User: How can a small helical binder cover an aromatic patch while accommodating the arginines around it? The target is an Actinomycetes protein, the cytotoxic translational repressor of a toxin-antitoxin stability system.

Target sequence: MIYRRTAQFDVDFRRLPAEHRKLFQQVVFEDFVPALERGAHLGKAPWPRRLRIHKIDDVYSLTWSLASPDERALFTFTVEEDGSGELLITWLAVGYHNIYRS

Starting minibinder: SLREEMIDLGRRIWEAARKRKTLKAFRKKTSRLIDRFVEEAERRGVPGLKEIRYRLEGFDQEVYIMARDALNDDEEVDLNEDPDDYIDFFLFA

The predicted pose of the binder on its target:
Amino acid sequence: MIYRRTAQFDVDFRRLPAEHRKLFQQVVFEDFVPALERGAHLGKAPWPRRLRIHKIDDVYSLTWSLASPDERALFTFTVEEDGSGELLITWLAVGYHNIYRS
Amino acid sequence: SLREEMIDLGRRIWEAARKRKTLKAFRKKTSRLIDRFVEEAERRGVPGLKEIRYRLEGFDQEVYIMARDALNDDEEVDLNEDPDDYIDFFLFA
């Protein structure tokens, strides 16, 4: 599994309050990554309900709602076509309403 | 473990940014730290050296941007805060 980030995501991540960064990375490693390992992106298992995963066009959105229900992270995924078949996750944006306007 | 070693290197990169006299000195120091880490991992037969280097260099570039912005009085990130959120995320997700 390969992870990539956009410049916009890096700016957004820096601008998160430190407590929100800690919670986001906890949710990513405790909920999101295990869901990918179970094949949730392929429909082989459900996404955890607390992530409120949904797709708009080709972009996915997740949340870690307990602390900031309007905070979301945007990502895409593809399967590498270099013969490896490896899953590539690209983080696009994270934060409140500004992720919908960028 | 390799994960812990990468986290420790990430902390050293962050400290180099906190103690920097210049961005050039930061870049020179951290480039050498990453090269030595990857060379040692290669000697140990660690798989995935390309991805390991990519992740370390990506984190280093993020820290470089923060250090540059701090010099320009841009307060997006305080380099005195705990770096572990950045380290874990940028190296492993």

Expert: The starting binder sets Y86, F89 and F90 against that patch, while its glutamates E51, E62, E76 and E81 pair with target arginines. All structures here are model-generated, and the binding effects are predicted from them rather than measured.

User: What happens in the first round, with G58->M, D85->K and F90->I?

Expert: The predicted effect is strongly negative, and no reliable bound structure emerges. Binder G58 starts near target R5, D85 against target R21 and K22, and F90 against target R5, D10 and F13. Lysine may be repelled by its positive neighbours, but the three changes cannot be separated.

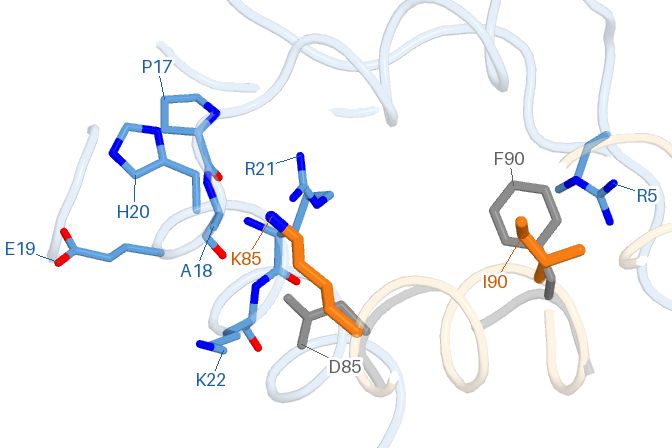
D85->K and F90->I overlaid on the earlier pose near target R5, R21 and K22, with old side chains gray, new ones orange and target residues blue. Here and below, any dashes link polar atoms that lie close in one sampled model; a bond that most other predictions lack is treated as absent in the text.

User: What about F90->L alone?

Expert: This is expected to be a much weaker binder than the start. Leucine is hydrophobic but smaller than the ring lying against target R5, D10 and F13. With these neighbours it may leave the patch underfilled, though there is no dependable complex to confirm that.

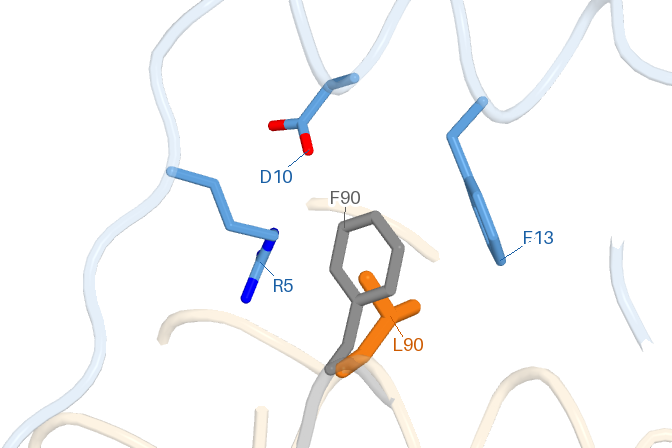
F90->L beside target R5, D10 and F13.

User: And D88->L?

Expert: It is predicted to be highly advantageous, giving the best design so far. Either residue, on the binder's fourth helix, only grazes target Q25 and F29. Leucine may suit the edge of that aromatic ring better than a carboxylate, which prefers water. Elsewhere, binder R55 gains a hydrogen bond to the backbone of target Y3, while approaching the like charges of target R4 and R5.

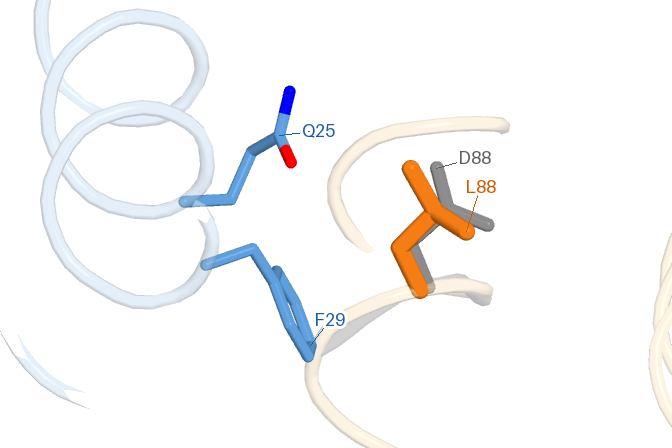
D88->L beside target Q25 and F29.

User: From there, how do R55->K, L88->Q and F92->M fare?

Expert: Together they are predicted to be severely damaging, and the binder cannot be placed with confidence. They replace the arginine bonded to target Y3 and both hydrophobic residues beside target F29. Poorer cover of that ring is one possible cause.

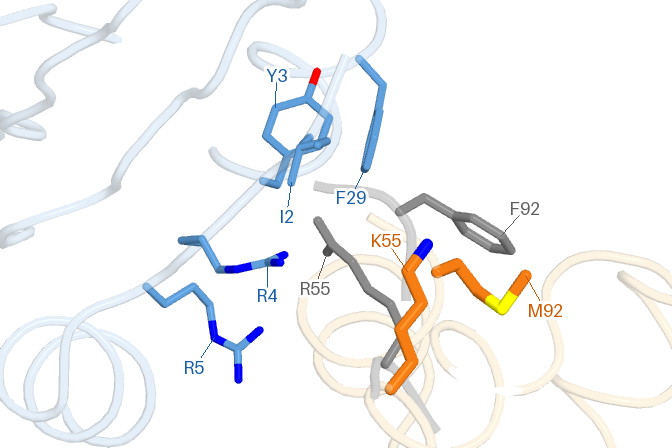
R55->K and F92->M with target Y3, R4, R5 and F29.

User: What do E62->D, F89->V and F92->N do?

Expert: A far weaker binder is expected, with no trustworthy pose. Binder F89 normally nestles among target R5, F9, F13, F24, V28 and W91, a pocket valine probably cannot fill. However, the other changes also put at risk a salt bridge to target R14 and contact with target F29.

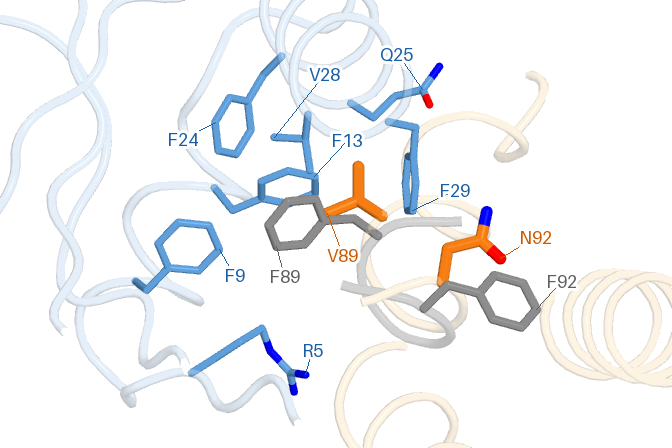
F89->V and F92->N overlaid on the earlier pose near target F9, F13, F24 and F29.

User: How about I65->N?

Expert: The predicted effect is positive, so N65 joins L88 in the best design so far. This third-helix position only brushes target R14 before and after, suggesting an indirect benefit. Binder D69 gains a salt bridge to that arginine, and binder R55 moves its hydrogen bond from the backbone of target Y3 to that of M1, away from target R4 and R5.

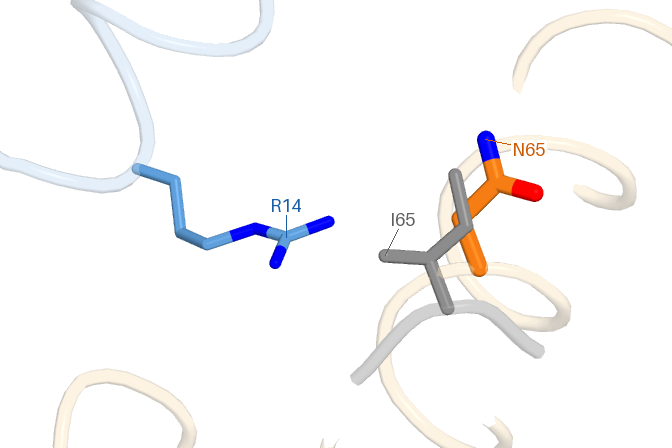
I65->N beside target R14.

User: What follows from A93->F?

Expert: It is predicted to be damaging. The binder's terminal alanine rests on target F29 and makes a backbone hydrogen bond to target W91. Phenylalanine gives up both to reach target Y3, V28 and V33, and binder E62 loses its salt bridge. The added hydrophobic contact apparently does not repay those losses.

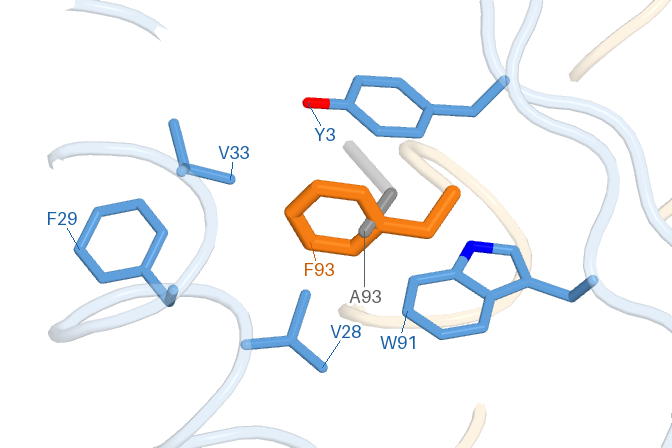
A93->F among target Y3, V28, F29, V33 and W91.

User: And Y54->Q, N65->Q and A93->M together?

Expert: The predicted effect is negative. Neither glutamine holds a steady contact, whereas binder Y54 lay against target R4. Methionine keeps target F29 and adds Y3, V28 and V33, but drops the bond to target W91. Binder E51 and E62 also lose their salt bridges, so several causes are plausible.

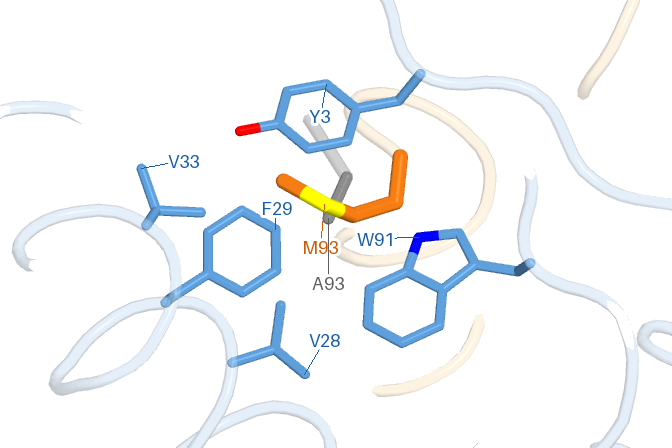
A93->M among target Y3, V28, F29, V33 and W91.

User: What about a round with Y54->D, D85->W and F92->M?

Expert: This variant is expected to be a much weaker binder, and its placement is uncertain. Binder D85 sits against target R21 and K22 and hydrogen-bonds to target Q25, a polar setting that may not suit bulky tryptophan. The residues covering target R4 and F29 change too and could share the blame.

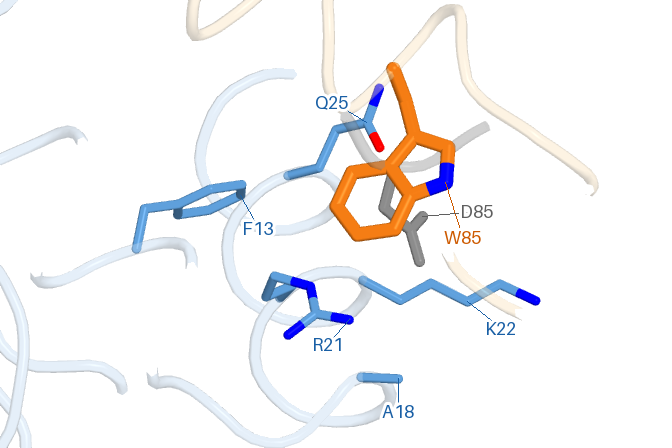
D85->W near target R21, K22 and Q25.

User: How does R55->I compare?

Expert: It is predicted to be tolerated, with no clear gain, so R55 stays. Isoleucine loses the hydrogen bond to the backbone of target M1 and finds no lasting partner, which suggests that bond is dispensable. Meanwhile, target R14 trades its salt bridge with binder E62 for contact with binder M66.

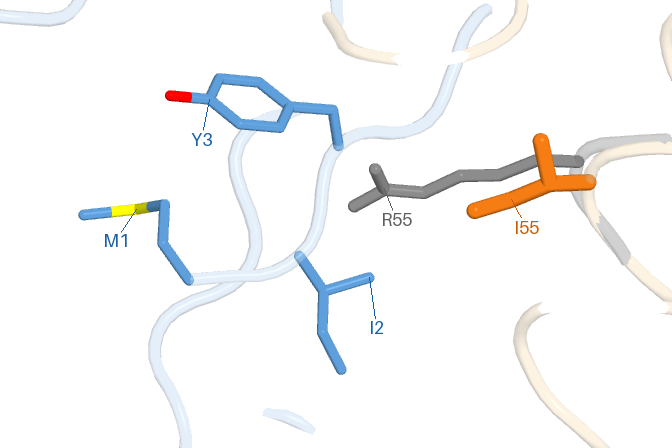
R55->I near target M1, I2 and Y3.

User: And M66->T?

Expert: The predicted effect is sharply negative. Both residues only skim target R14 from the third helix, so direct contacts do not explain the size of the drop. Binder R55 loses its hydrogen bond and nears target R4, while binder R68 nears target R14, possibly adding repulsion.

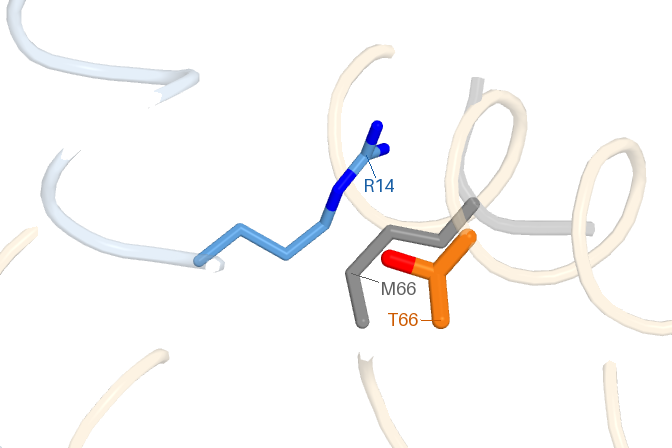
M66->T beside target R14.

User: What does D85->P do?

Expert: Proline is predicted to be very damaging. It still touches target R21 and K22, but lacks the complementary charge and loses the hydrogen bond to target Q25. Its rigid backbone may also disturb the fourth helix.

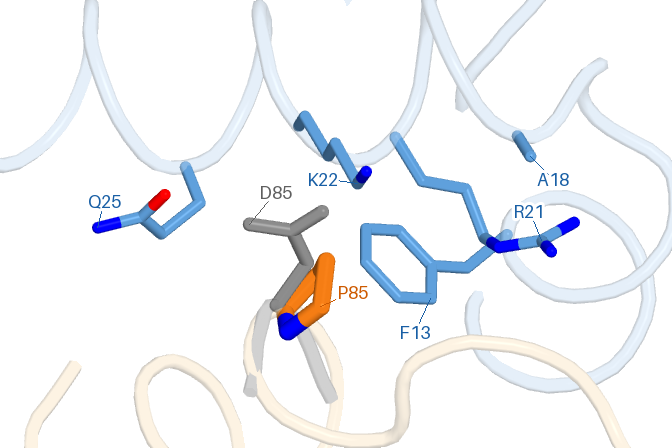
D85->P near target R21, K22 and Q25.

User: What about A93->V?

Expert: A weaker binder is expected. Valine retains target F29 and reaches Y3 and V28, yet the backbone bond to target W91 disappears, as with phenylalanine and methionine. Even modest bulk seems to displace the binder's terminus.

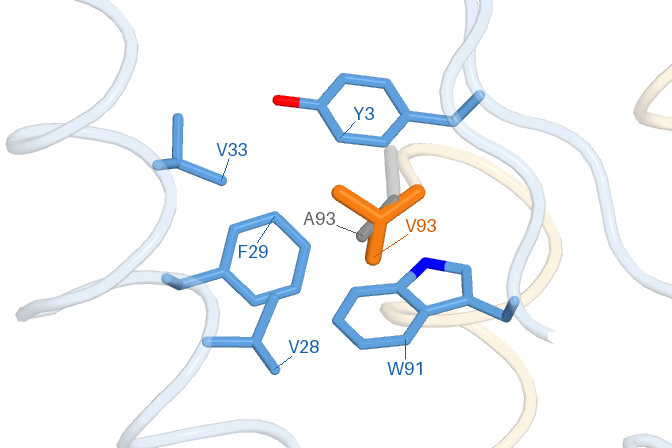
A93->V among target Y3, V28, F29 and W91.

User: How do N65->Y, D74->W and D85->Q turn out?

Expert: Their predicted effect is strongly negative, leaving no credible complex. Binder N65 and loop residue D74 lie at the fringe of target R14, while binder D85 faces target R21, K22 and Q25. Removing two acids near positive residues may hurt, as may adding two large rings.

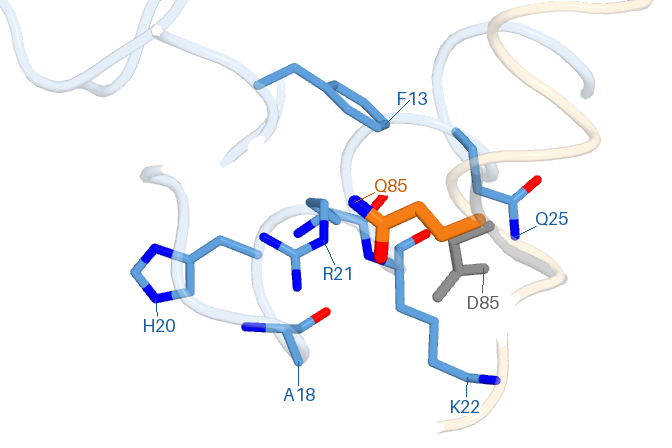
D85->Q overlaid on the earlier pose near target R21, K22 and Q25.

User: And E62->K, F90->L and A93->V?

Expert: The combination is predicted to be severely damaging, with the bound arrangement unresolved. Lysine puts a positive charge where binder E62 paired with target R14, which probably causes repulsion. The other two changes are each unfavorable in their own rounds, so lysine cannot take all the blame.

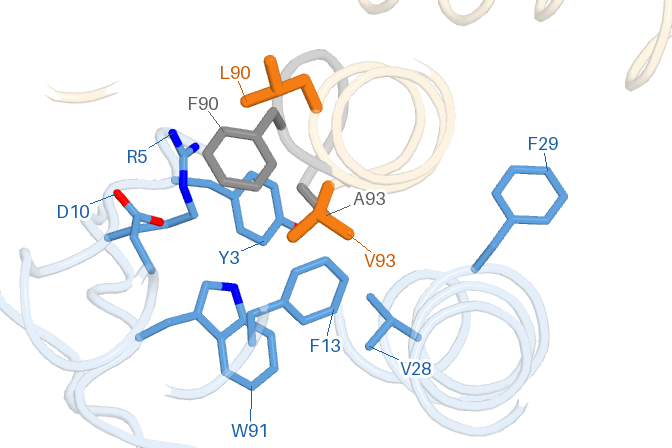
A93->V and F90->L with target R5, F13, F29 and W91.

User: What happens with E62->F, D84->E and F90->L?

Expert: This is expected to be a stronger binder than the best design so far, and all three changes are kept. Binder E62 bridged to target R14 but sat near the like charge of target D10. Phenylalanine instead lies against target D10, F13 and R14, while binder D74 gains a salt bridge to that arginine. Binder L90 keeps target R5 and F13 but loses D10, and E84 just reaches target K22, where D84 had no steady partner.

Since F90->L alone fares badly, the new ring may fill space that leucine leaves open. That is an inference, because no variant isolates F62.

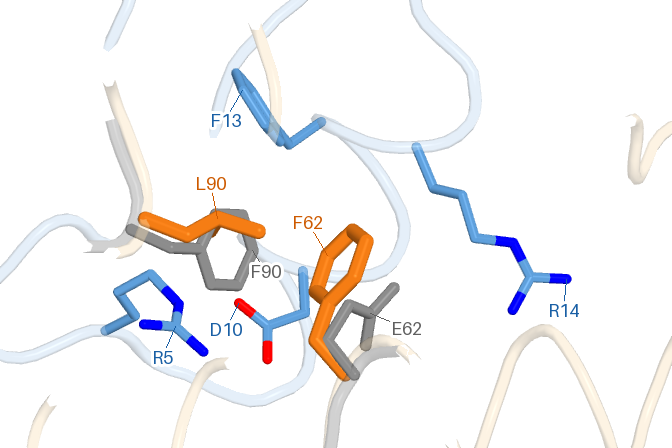
E62->F and F90->L with target R5, D10, F13 and R14.

User: Which design is best overall, and what does this target want?

Expert: The best carries E62->F, I65->N, D84->E, D88->L and F90->L. Its interface is confidently modelled, and it is expected to be a much stronger binder than the start.

Final sequence: SLREEMIDLGRRIWEAARKRKTLKAFRKKTSRLIDRFVEEAERRGVPGLKEIRYRLEGFDQFVYNMARDALNDDEEVDLNEDPEDYILFLLFA

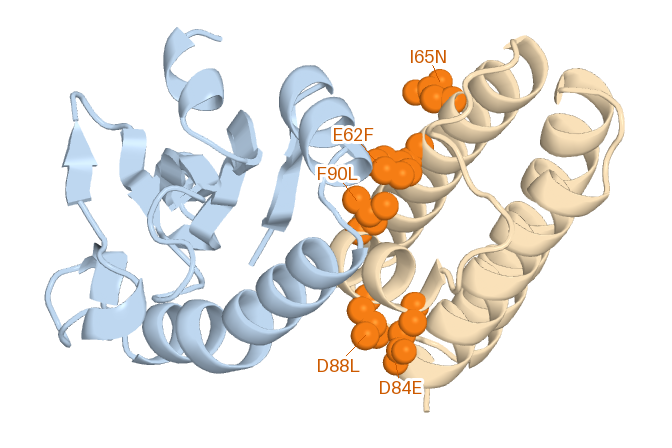
The final complex, with the target pale blue, the binder pale orange and side chains that differ from the start as orange spheres.

The predictions favor a hydrophobic centre, with binder F89 in the aromatic pocket and F62, Y86 and L90 around target F13. Leucine at 90 is favored only in the design that also has F62 and E84. Beside target F29, they favor binder L88 and F92, plus a small A93 that preserves the backbone bond to target W91.

Around that centre, they favor acids facing positive residues: binder E51 at target R4, D69 and D74 at target R14, E81 at target R21, and D85 at target K22. Binder Y54, N65 and M66 are worth retaining, while position 55 tolerates isoleucine. The predictions argue against enlarging A93, putting threonine at 66 or removing the acid at 85. On evidence from combined changes only, they also disfavor shrinking F89 and placing lysine opposite the target's arginines.